Designing a minibinder against ribosome maturation factor RimM

The target is RimM from Syntrophobacter fumaroxidans: MSKTVEPACLVPVGKVTRTHGIRGALKIFPYGESLAAQAAGERFFLRSKNGGYCTLTLIGLRAQGRMLVCGFEEIKDVNGAQPFVGEEIFLPEDRLPPVSEGEYYHYRLIGLDIVTLDGESLGVLRKIIETGGNDVYVAEREGREILIPAIEDVIREIDLERKRMVVDLPEGLVDA

The starting binder is: MRFEEALRRARSSQSLVLAFAIFMPAAGSERRRPPHRVRVRKLTPEERRIWREFVRELRRRARERRQ

The predicted pose of the binder on its target:
């Protein structure tokens, strides 16, 4: 089927929402600027039904509103495109622009253990709420959610190697 | 809705965090949204002053609940 690459660090870069056209292009909601920056011939990864990833080779893309219309060599018609609807498309992290200081890939933060300055665990980071203002990290422990504003006064350390985030969360935001 | 009104309406730690996150004034706010990248934000001096007043109010509410 496909040439398997073991994908240690694949980053989701978009979601296929529907097919486009009789030649089986995919209409994709991009998760940022990385997808639109790719050139023809570059390869994208989707999960296969065999538990690995299959590859799609970009022919070209164009913007359509907030979406991208992407053609792939491996997809010849609508029938070939349909199995990808609803799936995410990935790139290896090393093909993405480096992050700026103080900036992190969303995917790398999910799953971190969140602890206070005095060592109390607040749980595991499960999701990030993007508010248009300050982002909010959501820690979950035993079915409870604790919301943590993503500002430097609160987020004191992020250690991706140890999978740990140290926070200084005021008493009223933990217990209220 | 303004920040002060949202803070007055807030009844839980979650609503307080959301009130701060959504409604705190942000001069020169950035409009970026790479959905797979996030930033830990550095507050301006004015925003940090607002944060400190917010923290004082949180501590006051917590102390009143313990008495």
């Amino acid at each position: 089927m496909s040439k398997t690459v073991e994908p240690a660090c694949l980053v989701p870069v978009g979601k296929v929402t529907r097919t486009h056209g009789i030649r089986g292009a995919l209409k994709i909601f991009p998760y940022g600027e990385s997808l639109a920056a790719q050139a023809a011939g570059e390869r994208f990864f989707l999960r296969s039904k065999n538990g690995g990833y299959c590859t799609l080779t970009l022919i070209g893309l164009r913007a359509q509103g907030r979406m991208l219309v992407c053609g792939f060599e491996e997809i010849k018609d609508v029938n070939g495109a349909q199995p990808f609807v609803g799936e995410e498309i990935f790139l290896p992290e090393d093909r993405l622009p480096p992050v700026s200081e103080g900036e992190y890939y969303h995917y790398r933060l999910i799953g971190l253990d969140i602890v206070t300055l005095d060592g109390e665990s607040l749980g595991v980071l499960r999701k990030i709420i993007e508010t248009g203002g300050n982002d909010v990290y959501v820690a979950e422990r035993e079915g409870r959610e604790i919301l943590i504003p993503a500002i430097e006064d609160v987020i004191r350390e992020i250690d991706l190697e140890r999978k740990r985030m140290v926070v200084d969360l005021p008493e009223g935001l933990v217990d209220a | 809705m303004r920040f002060e009104e949202a803070l007055r309406r807030a009844r839980s730690s979650q609503s307080l965090v959301l009130a701060f996150a959504i409604f705190m004034p942000a001069a020169g706010s950035e409009r970026r949204r790479p959905p797979h990248r996030v930033r830990v934000r550095k507050l301006t001096p004015e925003e940090r002053r607002i944060w400190r007043e917010f923290v004082r109010e949180l501590r006051r509410r917590a102390r009143e609940r313990r008495q």

All structures here are computed, so every effect on binding is a prediction rather than a measurement.

The first design makes the binder mutations P25->S, P34->R, V38->S and V40->I. I'd call the set a predicted winner. On the binder's strand, S38 keeps valine's backbone bond to target Y104 and adds hydrogen bonds to target D135 and Y137. Just beyond it, the larger I40 extends its packing to target Y104, Y137, A150 and I158. Binder R34 gains a salt bridge to target E103, and S25 meets target G132. Any of these could contribute, and all four enter the working design.

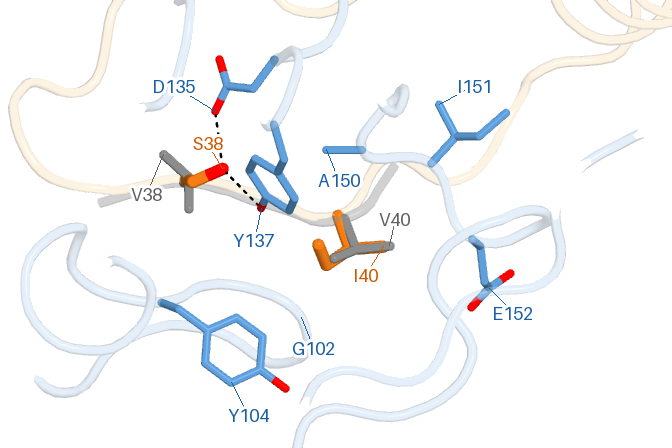
V40->I and V38->S near target Y104, D135 and Y137, with old side chains gray, new ones orange and target residues blue. Each close-up shows one of several predicted models, with close polar atoms joined by dashes; the text counts only contacts that most of the models share.

As a result of R31->M, I40->M and R65->K, predicted affinity is lost. Binder M40 gives up the backbone bond to target G102 and the packing against A150, I151 and E152, suggesting that flexible methionine fits less well than branched isoleucine. Binder K65 also loses packing against target D175 and A176. The working design stands.

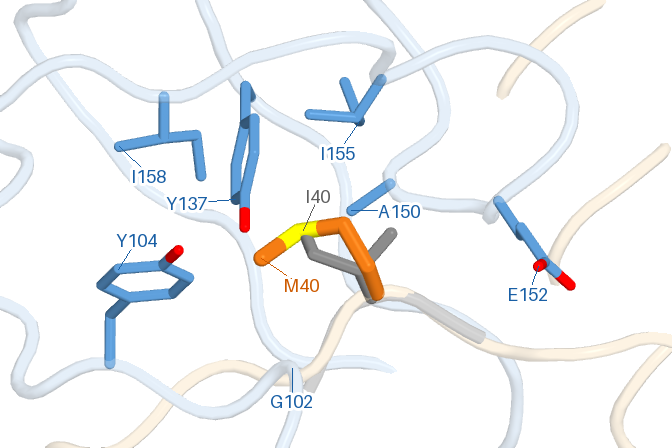
I40->M among target G102, Y137, I155 and I158.

The variant with F20->Y, R39->K, L58->K and A62->F is predicted to bind more weakly than the working design and is dropped. Binder K39 gains hydrogen bonds to target S100 and E101, but two helices lose packing: Y20 leaves target N134 and P149, and K58 loses leucine's hold on target P170 and L173. Polar groups probably suit this largely nonpolar surface poorly.

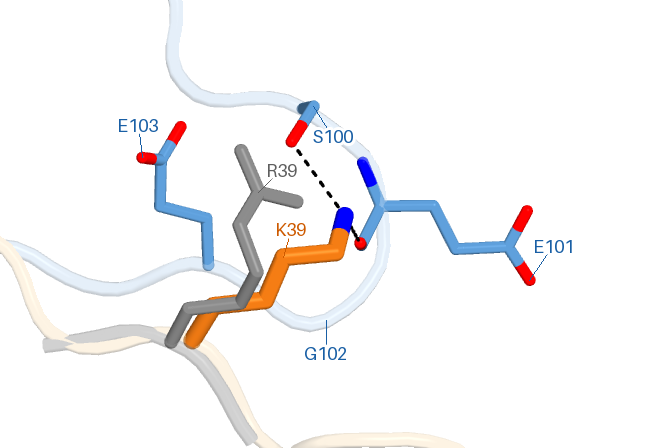
R39->K beside target S100, E101, G102 and E103.

Bearing R37->P, R65->H and R66->T, the binder is expected to bind less strongly. Proline has no backbone NH, and binder positions 36 and 37 both lose their hydrogen bonds to target H106. The binder's last helix also loses its contacts with target D175 and A176 and its salt bridge to E171. Either region could be responsible, and nothing is kept.

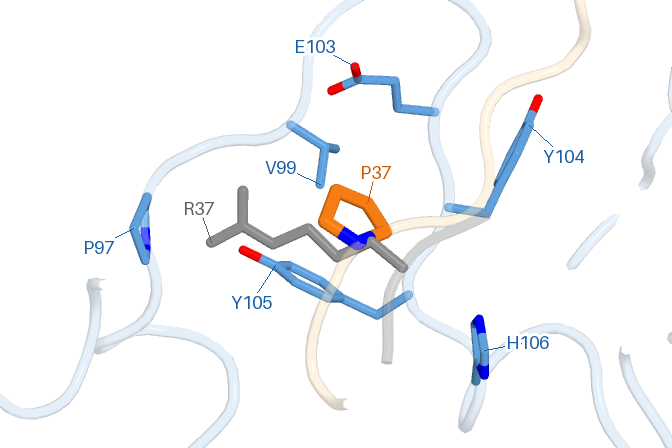
R37->P near target V99, E103, Y105 and H106.

When R37->K, R41->I and L43->A are applied, binding should stay about the same. Binder I41 retains arginine's backbone bonds to target A150 and E152, which need no particular side chain. K37 loses the bond to target H106 but reaches V99, A43 lets go of target I151, and binder R39 gains a salt bridge to target E103. These changes may cancel, and the working design stays.

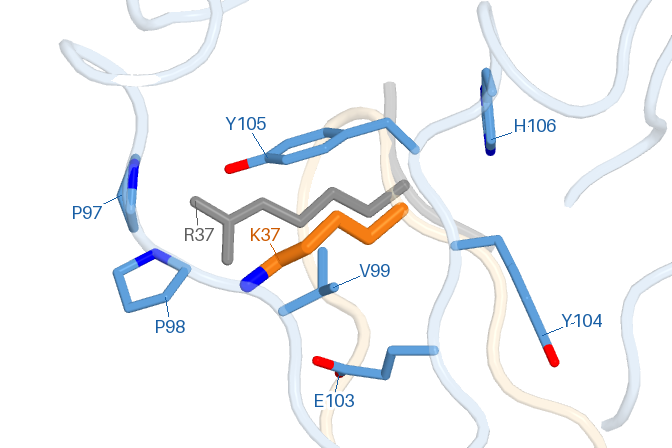
R37->K alongside target V99, E103, Y105 and H106.

I'd call L18->F, R34->S and S38->Q roughly neutral for predicted binding. Binder Q38 trades hydrogen bonds to target D135 and Y137 for broader packing, and S34 loses the salt bridge to target E103. Perhaps in compensation, the larger F18 reaches target I129 and binder R32 pairs with target D135. These mutations are not carried forward.

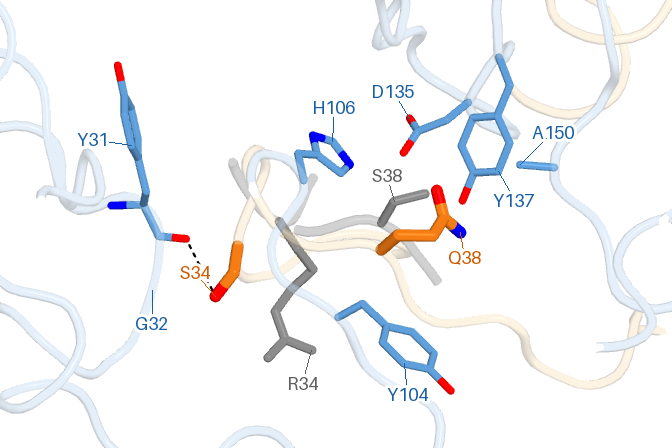
S38->Q and R34->S with target Y31, G32, D135 and Y137.

With R39->L, R41->E and R48->E, predicted affinity is neither clearly gained nor lost. Binder E48 replaces a salt bridge to target D153 with a like charge, which should repel. However, L39 now rests against target G102 and E103, binder R37 pairs with target E33, and E41 preserves its position's backbone bonds. The working design is unchanged.

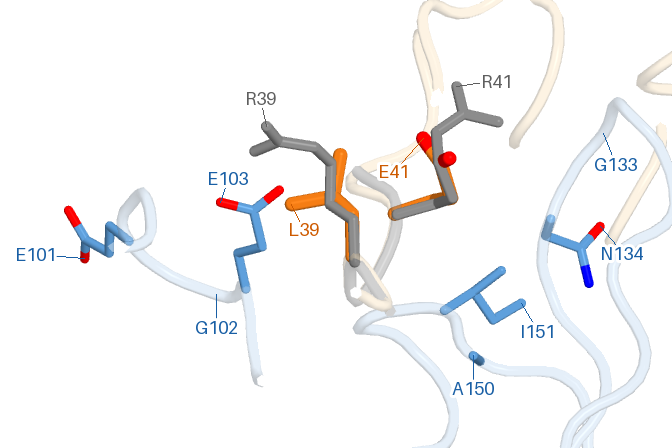
R41->E and R39->L near target G102, E103, N134 and I151.

The Q14->A, I22->E and H36->G variant is a stronger predicted binder than the working design and replaces it. The contacts do not explain why. Binder A14 still touches target L147 but loses a hydrogen bond to E145, and position 22 has no lasting contact either way. G36 sheds packing against target P12 and Y31 while keeping its backbone bond to H106. Glycine may let this binder loop settle with less strain.

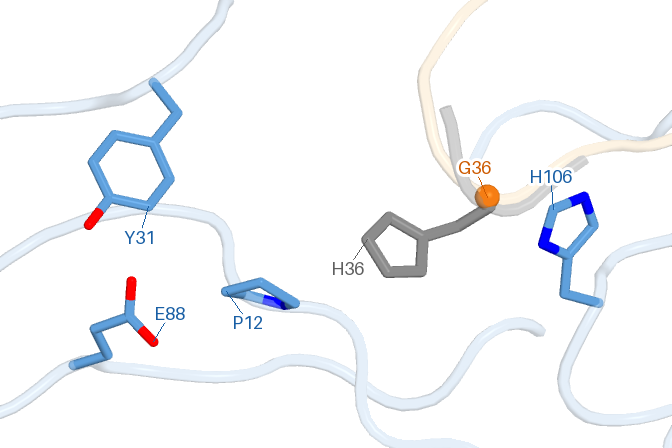
H36->G with target P12, Y31 and H106.

Carrying G36->A, S38->Y, W51->Y and R59->H, the binder is predicted to bind far less strongly. Binder Y38 loses serine's hydrogen bonds to target D135 and Y137 and lies against A150, I155 and I158, where binder I40 already packs. I40 in turn loses target Y137, I151 and I158, so the bulky ring plausibly crowds its neighbor. Binder Y51 also loses target V154. The set is discarded.

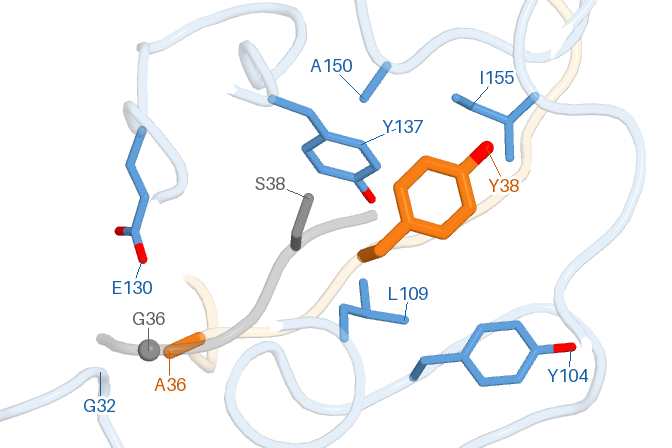
S38->Y and G36->A near target Y104, Y137, A150 and I155.

When E30->G, R41->L and W51->Y are applied, binding should strengthen. The contacts offer no clear reason. Binder position 30 stays off the target, and L41 keeps the backbone bonds to target A150 and E152 while losing I151. Y51 covers target I151, D153, V154 and P170, as tryptophan does, which suggests it is not the main problem in the previous design. All three mutations join the working design.

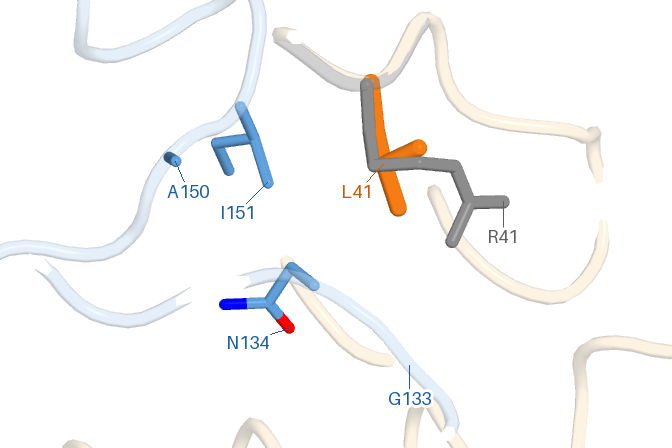
R41->L beside target N134, A150 and I151.

I'd call S13->P, S25->R and E53->A about neutral in the predictions. Binder P13 exchanges hydrogen bonds to target L173 and A176 for packing against L173 and D175, perhaps an even trade. The longer R25 reaches target G133 as well as G132, while binder position 53 remains outside the interface. None is adopted.

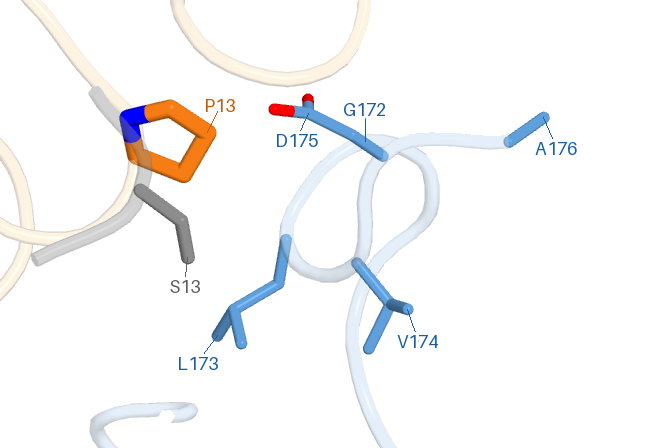
S13->P near target L173, D175 and A176.

As a result of V17->A, L18->A and F20->L, computed affinity falls. All three shrink nonpolar side chains on the binder's second helix. A17 loses target L173, A18 loses target L147, and L20 keeps only target P149, releasing N134 and I151. The helix probably buries too little hydrophobic surface, and the working design keeps its larger residues.

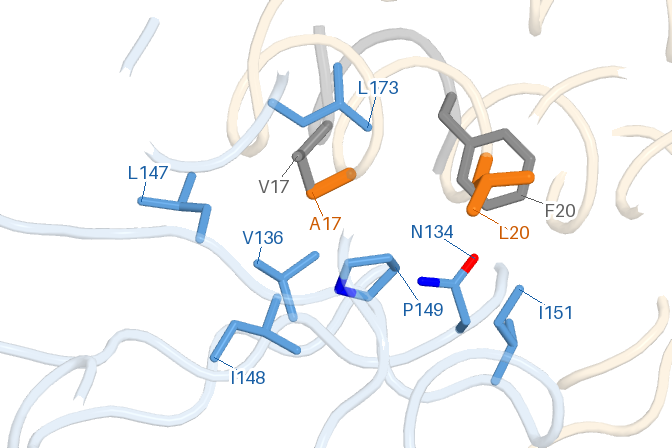
V17->A and F20->L facing target V136, L147, P149 and I151.

The M24->P, R34->K and R65->P variant is a weaker predicted binder than the working design and is set aside. Both prolines fall in binder helices, which they may distort. P65 loses arginine's hydrogen bond to target G172 and its packing against D175. Near P24, binder F20 and S25 lose target P149 and G132 respectively, although binder A21 gains backbone hydrogen bonds.

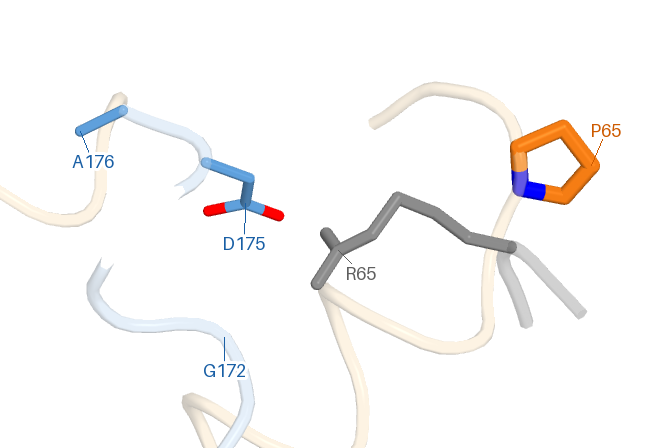
R65->P with target G172, D175 and A176.

Bearing A14->S, S25->K, L43->F and L58->F, the binder is expected to bind far less strongly. Both phenylalanines keep the leucines' partners, but the binder's second helix loosens: S14 loses target L147, V17 loses target V136, and S13 loses its bonds to target L173 and A176. Polarity at 14 or bulk at 58 may disturb the fit, though neither is tested alone. The working design stands.

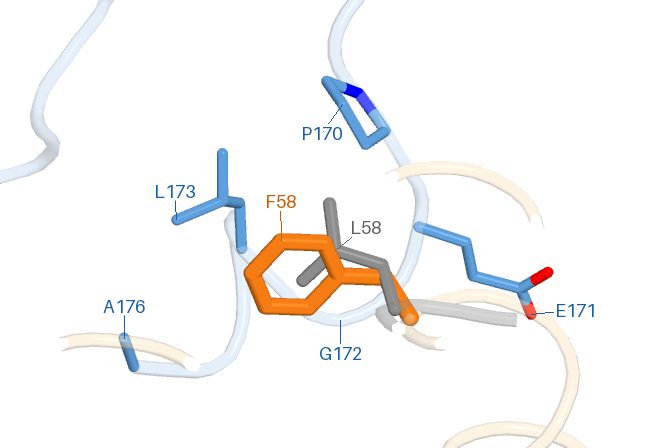
L58->F against target P170, G172 and L173.

When A21->Q, S25->R, G36->S and R66->N are applied, binding should weaken greatly. No reliable bound arrangement emerges, so the new contacts are unknown. In the working design, binder A21 sits against target T131, G36 bonds to target H106, and R66 pairs with target E171. Disturbing any of these might matter, whereas S25->R has already appeared in a neutral design. The set is rejected.

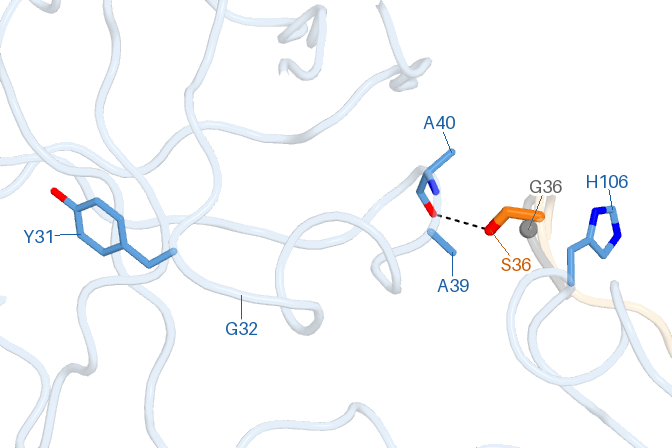
G36->S with target Y31, G32 and H106.

The best design overall carries Q14->A, I22->E, P25->S, E30->G, P34->R, H36->G, V38->S, V40->I, R41->L and W51->Y. It is predicted to bind far better than the start, with a confidently modeled interface.

Its sequence is: MRFEEALRRARSSASLVLAFAEFMSAAGSGRRRRPGRSRILKLTPEERRIYREFVRELRRRARERRQ

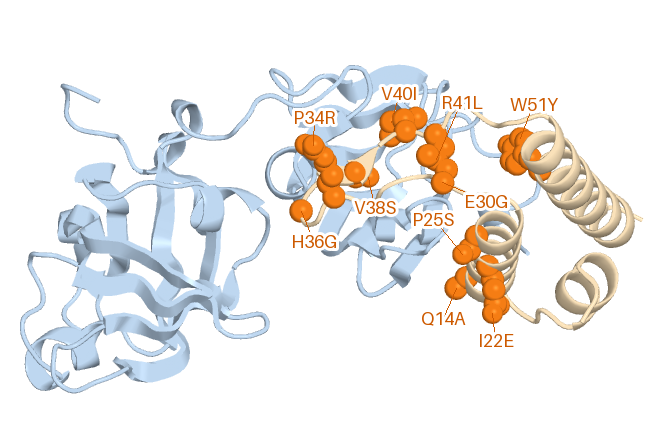
The final complex, with the target pale blue, the binder pale orange and side chains that differ from the start as orange spheres.

Because the mutations come in groups, the lessons for single positions are inferences. The predictions favor a binder whose residues 36 to 41 form backbone bonds with target H106, Y104, G102, A150 and E152. Within that stretch they favor glycine at 36, a small polar side chain at 38 facing target D135 and Y137, and isoleucine at 40 against target I151, I155 and I158. Position 41 accepts varied chemistry.

On the binder's helices, they favor hydrophobic residues at 17, 18, 20 and 58 and an aromatic at 51, covering target L147, P149, I151, P170 and L173. Arginines at 65 and 66 suit the target's acidic end, around E171 and D175. The predictions argue against a bulky ring at 38, methionine at 40, smaller or more polar residues on the hydrophobic face, phenylalanine at 58, and proline at 24, 37 or 65.